Minibinder variants against a CENP-V/GFA domain-containing protein

A strand phenylalanine, with two methionines and a tyrosine sharing its surface, marks the binding site on this CENP-V/GFA domain-containing protein. All structures and outcomes here are computed, not measured, and real binding may differ.

Target sequence: MHYHGSCHCGTIRFDVEGELTGAMSCNCSICRRKGALLWFVPRGHLRLATPDEQIATYTFNRHLIKHRFCPTCGIHTHGEGVDQQGRAMAAINIRCLDDVDLDAVAVHQYDGRAA

Starting binder sequence: SKELIKKLSPEQKALLYFFDEEEQEKILEAVKKLMEEEGVSLKKAAGIVLQYALAVLFHNGDEAAKEFIKNLEKSPAFEDIKKKVNQ

Computed backbone of the complex, before any changes:
């Protein structure tokens, strides 16, 4: 399945390939503030139309995860992570996808407040 | 377990391979149990189980993911999956 997505103002535009079988809702400190509904795909399934340097990045805690957002409208569109072997994944905020009925997507709660 | 991998989509295989062999085996055991107990397809079961494991890996790192996967079938997360996987 092919999806188109964007932030609110249109600065960030992207495409995602894959099957959206459900989304993860995390209660960790940053996720409870962002309200993102996350869908994990291999990084190569995310194609950014927006140049990388125009997308803002927030990192904390060992800098392993890049939380990507629009510097103009503030919308978090996706996250990027790399494992210890260099393999890359993307966490898509499905709230940013076009033509997705969010009420029809199964949402699974994940407790991200690990000690 | 190896037979289940052959039936996974290329995308699901790519996601599974973020995990080491021991973790892959535990993930696939949980997937099989979910299919048997809830009557859902391999695609759906593997999809949601992998999403949970990736969420732990993404947010909490390798060691947290290893521990979560080791105890997956006994976890509150697995019970939540069962309640929601058919709707």
């Amino acid at each position: 399945m092919h999806y188109h997505g964007s932030c609110h103002c249109g600065t960030i535009r992207f495409d995602v390939e894959g099957e959206l079988t459900g989304a993860m809702s995390c209660n960790c400190s940053i996720c409870r503030r962002k309200g993102a509904l996350l869908w994990f795909v291999p990084r190569g399934h995310l194609r950014l139309a927006t140049p990388d340097e125009q997308i803002a990045t927030y990192t904390f805690n060992r800098h392993l995860i890049k939380h990507r957002f629009c510097p103009t409208c503030g919308i978090h569109t996706h996250g990027e992570g790399v494992d210890q072997q260099g393999r890359a994944m993307a966490a898509i905020n499905i709230r940013c996808l076009d033509d997705v009925d969010l009420d029809a997507v199964a949402v699974h709660q994940y407790d991200g407040r690990a000690a | 377990s190896k037979e289940l991998i052959k039936k996974l989509s290329p995308e699901q295989k790519a996601l599974l391979y973020f995990f080491d062999e021991e973790e892959q085996e535990k993930i696939l055991e949980a997937v099989k149990k979910l299919m048997e107990e809830e009557g859902v397809s391999l695609k759906k079961a593997a999809g949601i189980v992998l999403q949970y494991a990736l969420a732990v890996l993404f947010h909490n790192g390798d060691e947290a993911a290893k521990e979560f996967i080791k105890n997956l079938e006994k976890s509150p997360a697995f019970e939540d999956i069962k309640k929601k996987v058919n709707q």

That phenylalanine is target F40. Helix 4 of the 87-residue binder covers it along with target M24, M89 and Y110, while helix 2 lies against target P42 and R87. Mutations always refer to the binder, and each design is built on and compared with the incumbent, the best design so far.

1. Q: What does N60L do in helix 4? A: The modelled interaction gets weaker. Asparagine hydrogen-bonds to target Y110, whereas leucine cannot and rests against target A114 instead. That small nonpolar contact seems a poor exchange for the bond.

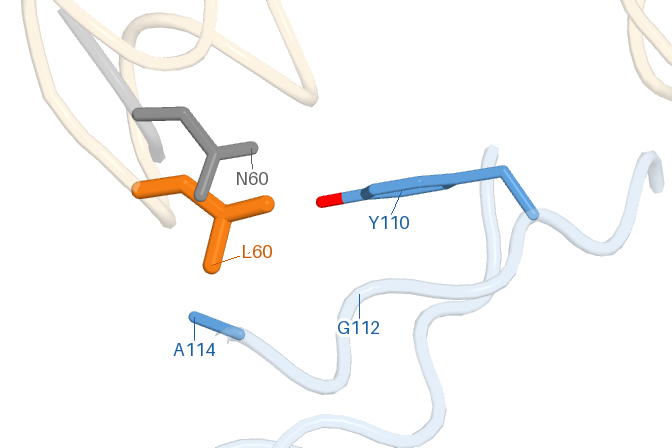
N60L beside target Y110, G112 and A114, with the old side chain gray, the new one orange and target residues blue. In every panel, a dashed line is a polar contact in that particular model; the description keeps to bonds found in a majority of the models.

2. Q: How does L54P in helix 4 fare? A: It ranks worse. Proline still touches target F40 and M89, but binder L57 and F58 both lose M89. Lacking a backbone NH, proline probably disturbs the helix that positions them.

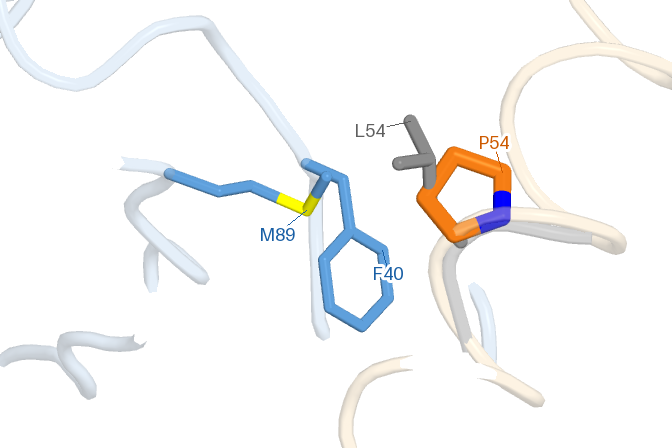
L54P with target F40 and M89.

3. Q: What follows from L15Y in helix 2? A: The predicted effect is negative. Tyrosine meets target V41 and P42 just as leucine does, so the contacts offer no clear explanation. A larger, more polar side chain may fit this nonpolar patch less well.

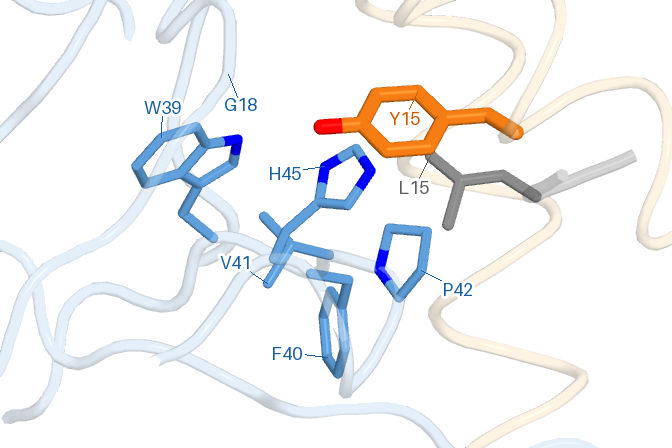
L15Y among target W39, V41, P42 and H45.

4. Q: What happens when Y52N and H59I in helix 4 join K84Y in helix 6? A: This design is expected to be a weaker binder. N52 hydrogen-bonds to target H108 instead of lying against it, I59 loses target C31, and Y84 trades a hydrogen bond to the target V107 backbone for packing. Any of these could be responsible.

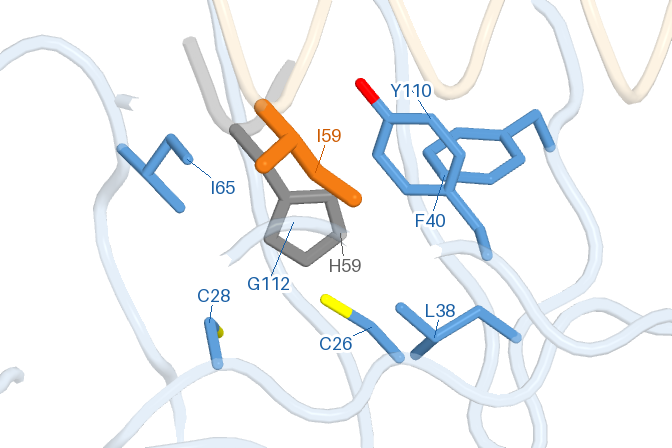
H59I with target C26, L38, I65 and Y110.

5. Q: How do F18P, K43F and Y52H act together? A: The design ranks about level, and the start remains the incumbent. In helix 2, P18 loses target D83, A88 and M89 but takes over the backbone hydrogen bond to target R87 from binder Y17. F43 gives up a salt bridge to target E19 and adds contact with target T21, while H52 keeps tyrosine's partners. Gains and losses may cancel.

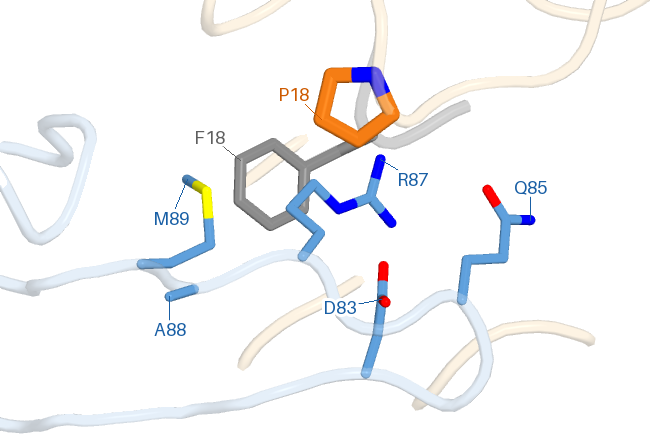
F18P with target D83, R87, A88 and M89.

6. Q: What is the effect of E11H in helix 2? A: The modelled interaction gets stronger, and this design becomes the incumbent. Histidine keeps target G18 and exchanges target H45 for E19 and V41. Target E19 gains a hydrogen bond from binder S9 while losing its salt bridge to binder K43. Removing a negative charge may help the ring settle beside this acidic residue.

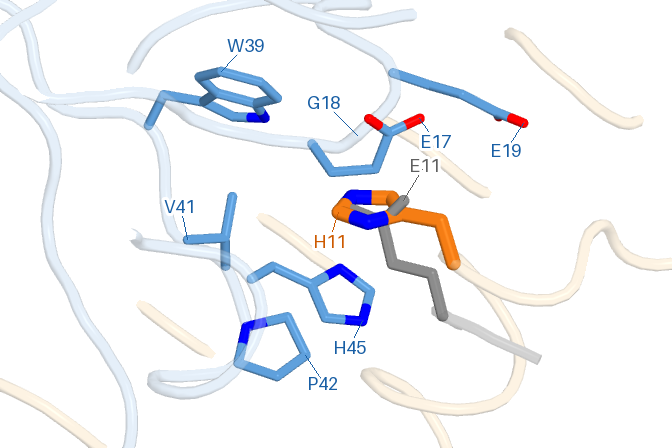
E11H among target G18, E19, V41 and H45.

7. Q: With H11 carried forward, what does A14E do? A: It is predicted to be tolerated, but is not kept. Alanine only grazes target P42, whereas glutamate lies against it and hydrogen-bonds to target H45. The cost of drawing a carboxylate out of water may offset these gains.

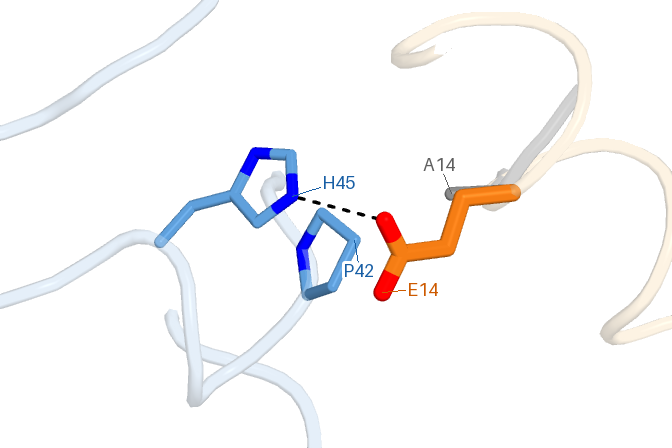
A14E with target P42 and H45.

8. Q: What comes of combining F18Y, L57D and N60H? A: The design ranks worse. Y18 exchanges target P42 and A88 for D83, D57 has no lasting contact where leucine meets target M89, and binder F58 loses M89 too. H60 preserves the hydrogen bond to target Y110. Poorer nonpolar cover of M89 by helix 4 is plausible as a cause, though not isolated.

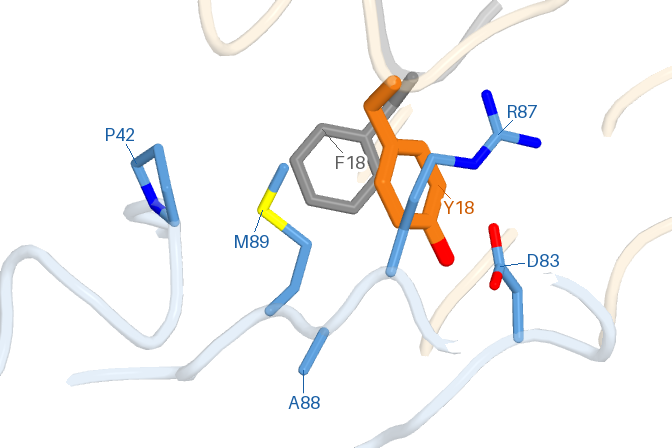
F18Y with target P42, D83, R87 and M89.

9. Q: How does K43S in helix 4 compare? A: The prediction hardly moves, and the incumbent stays. Lysine lies along target E19 and T21, which serine scarcely reaches. With its salt bridge already absent in the incumbent, the lysine appears to contribute little.

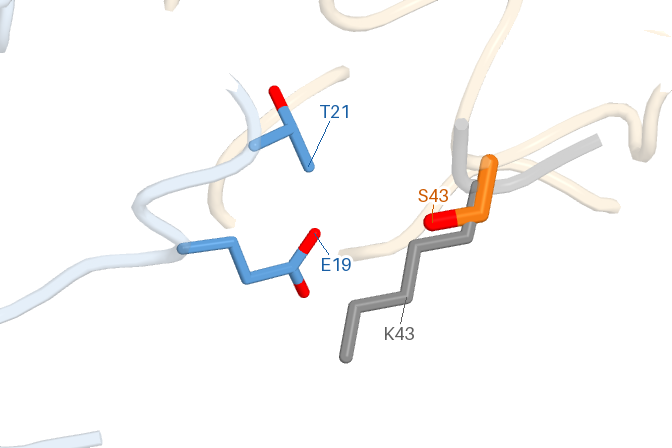
K43S with target E19 and T21.

10. Q: What does N60H do alone? A: Its predicted effect is neutral, so N60 stays. Histidine retains the hydrogen bond to target Y110 and adds contact with target G112 and A115. Set beside N60L, this suggests that the bond matters more than extra packing on that loop.

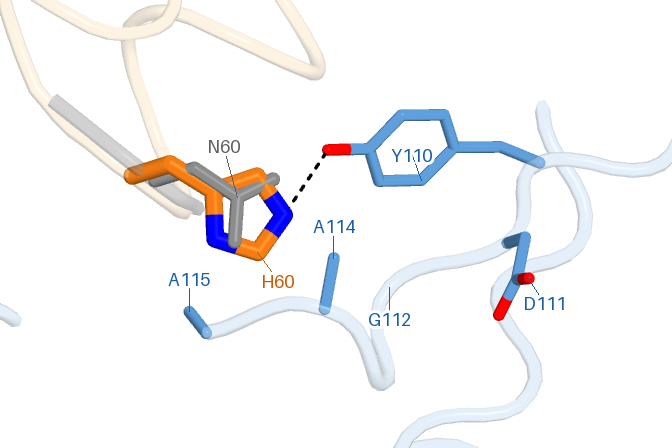
N60H with target Y110, G112 and A115.

11. Q: What is the outcome of F18D? A: It is predicted to be severely damaging. Phenylalanine nestles among target P42, R87, A88 and M89, with a backbone hydrogen bond to R87. Aspartate loses all of this and sits near the negative charge of target D83, so repulsion probably compounds the lost packing.

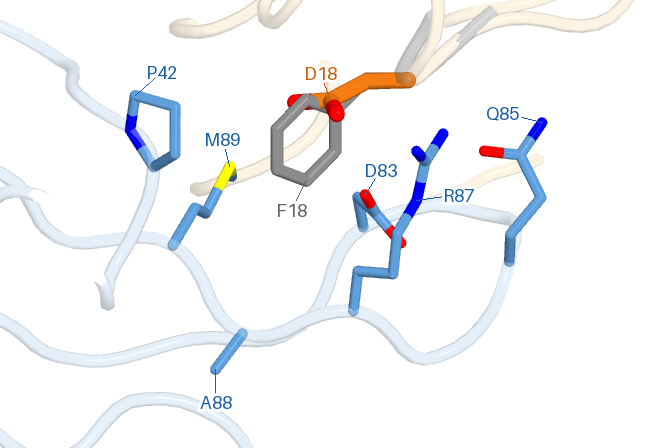
F18D among target P42, D83, R87, A88 and M89.

12. Q: How does a design with H11V, N60H and K83E rank? A: Far worse. V11 loses target E19 and V41, touching target G18 and H45. H60 still bonds to target Y110, and binder position 83 in helix 6 makes no lasting contact either way. Since N60H alone is neutral, suspicion falls on H11V, the charge reversal or the combination.

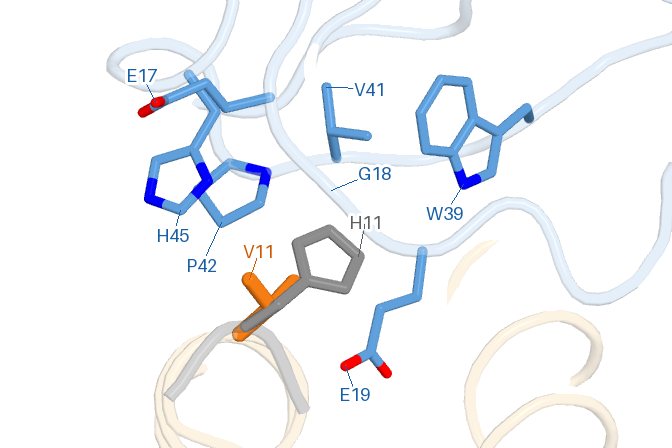
H11V with target G18, E19, V41 and H45.

13. Q: What do Y52R, L54I and V56F do together in helix 4? A: The modelled interaction gets much weaker. R52 reaches target Y110 but loses target H108 and a hydrogen bond to the target Q109 backbone. I54 loses target M89, F56 stays on target Y110, and binder A55 parts from target M24. The helix face may fit less well, but the blame cannot be divided.

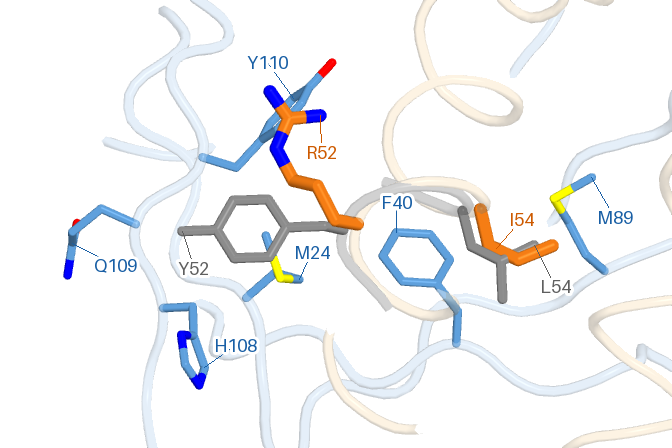
Y52R and L54I with target M24, F40, M89, H108, Q109 and Y110.

14. Q: What does Y17E do in helix 2? A: It is predicted to be advantageous and joins H11 in the incumbent. Both residues make the same backbone hydrogen bond to target R87, and elsewhere binder H59 gains target F40. The local contacts do not explain the result, though longer-range attraction between glutamate and the arginine is possible.

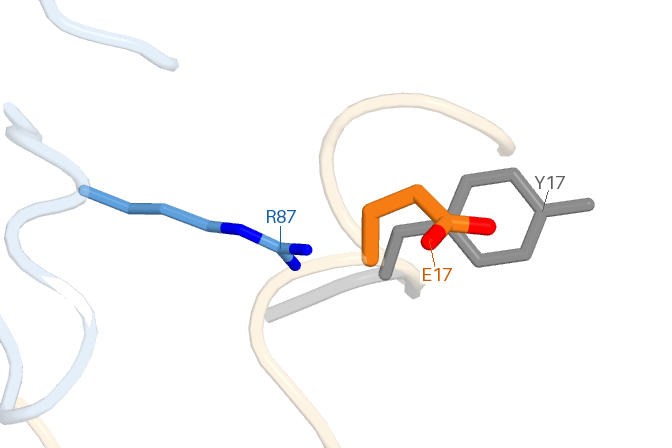
Y17E with target R87.

15. Q: What results from I48A, H59F and D80E? A: This design is expected to be a stronger binder, and all three are carried forward. F59 keeps target C26 and Y110 and trades target F40 for C31, L38 and I65, nonpolar surroundings that should suit a phenyl ring. Binder E80, longer than aspartate, hydrogen-bonds to the target Q109 backbone. A48 only brushes target H108, and binder Y52 moves from H108 to target Y110. No one mutation can be given the credit.

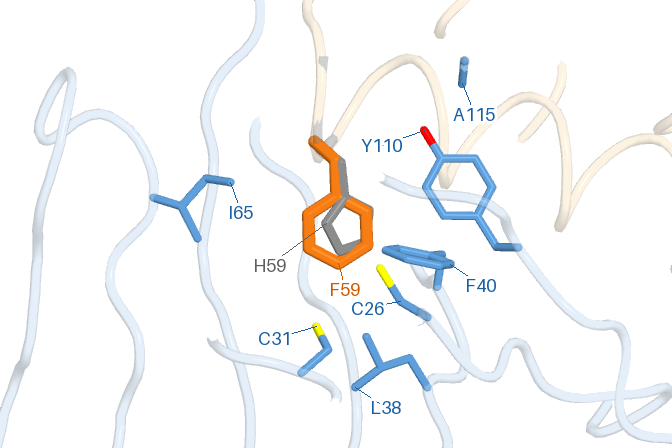
H59F among target C26, C31, L38, I65 and Y110.

16. Q: How does F18I fare? A: The predicted effect is negative. Isoleucine keeps the backbone hydrogen bond to target R87 but none of the ring's packing. Binder E17 also loses its bond to R87, and binder L54 loses target M89. Being hydrophobic is apparently not enough here.

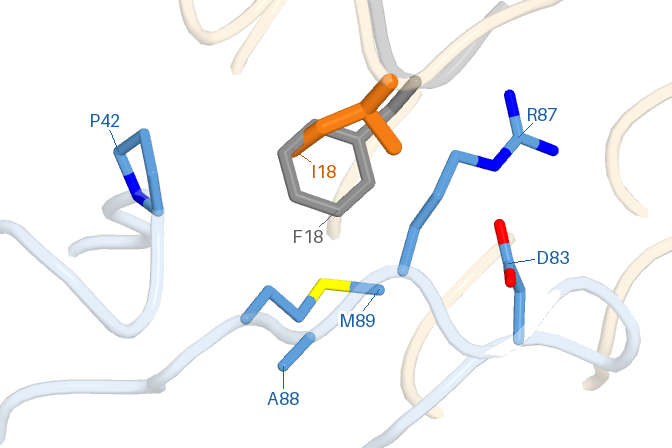
F18I with target P42, R87, A88 and M89.

The best design overall is design 15, which carries E11H, Y17E, I48A, H59F and D80E. It ranks far better than the start, and its interface is predicted with confidence.

Final binder sequence: SKELIKKLSPHQKALLEFFDEEEQEKILEAVKKLMEEEGVSLKKAAGAVLQYALAVLFFNGDEAAKEFIKNLEKSPAFEEIKKKVNQ

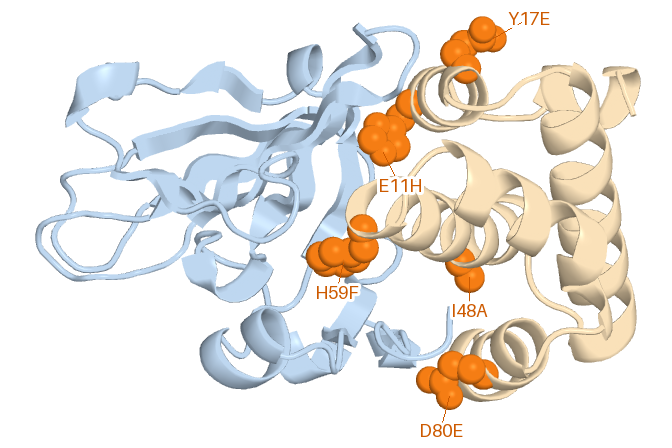
The final complex, with the target pale blue, the binder pale orange and side chains that differ from the start as orange spheres.

The predictions favor a largely nonpolar face on binder helix 4, with L54, A55, L57 and F58 covering target M24, F40 and M89. The best design also places F59 by target C26, L38 and I65, although that choice is tested only alongside A48 and E80. Hydrogen bonds border this face: binder Q51, Y52, E80 and K84 reach the target backbone, and position 60 does best with a partner for target Y110, either asparagine or histidine.

On binder helix 2, the predictions favor histidine at 11 beside target E19, leucine over tyrosine at 15, glutamate at 17 near target R87, and phenylalanine at 18, where proline breaks even only in company with other mutations. Binder positions 14 and 43 appear more forgiving. The changes to avoid are proline at 54, leucine at 60, and isoleucine or especially aspartate at 18, where a negative charge would face target D83.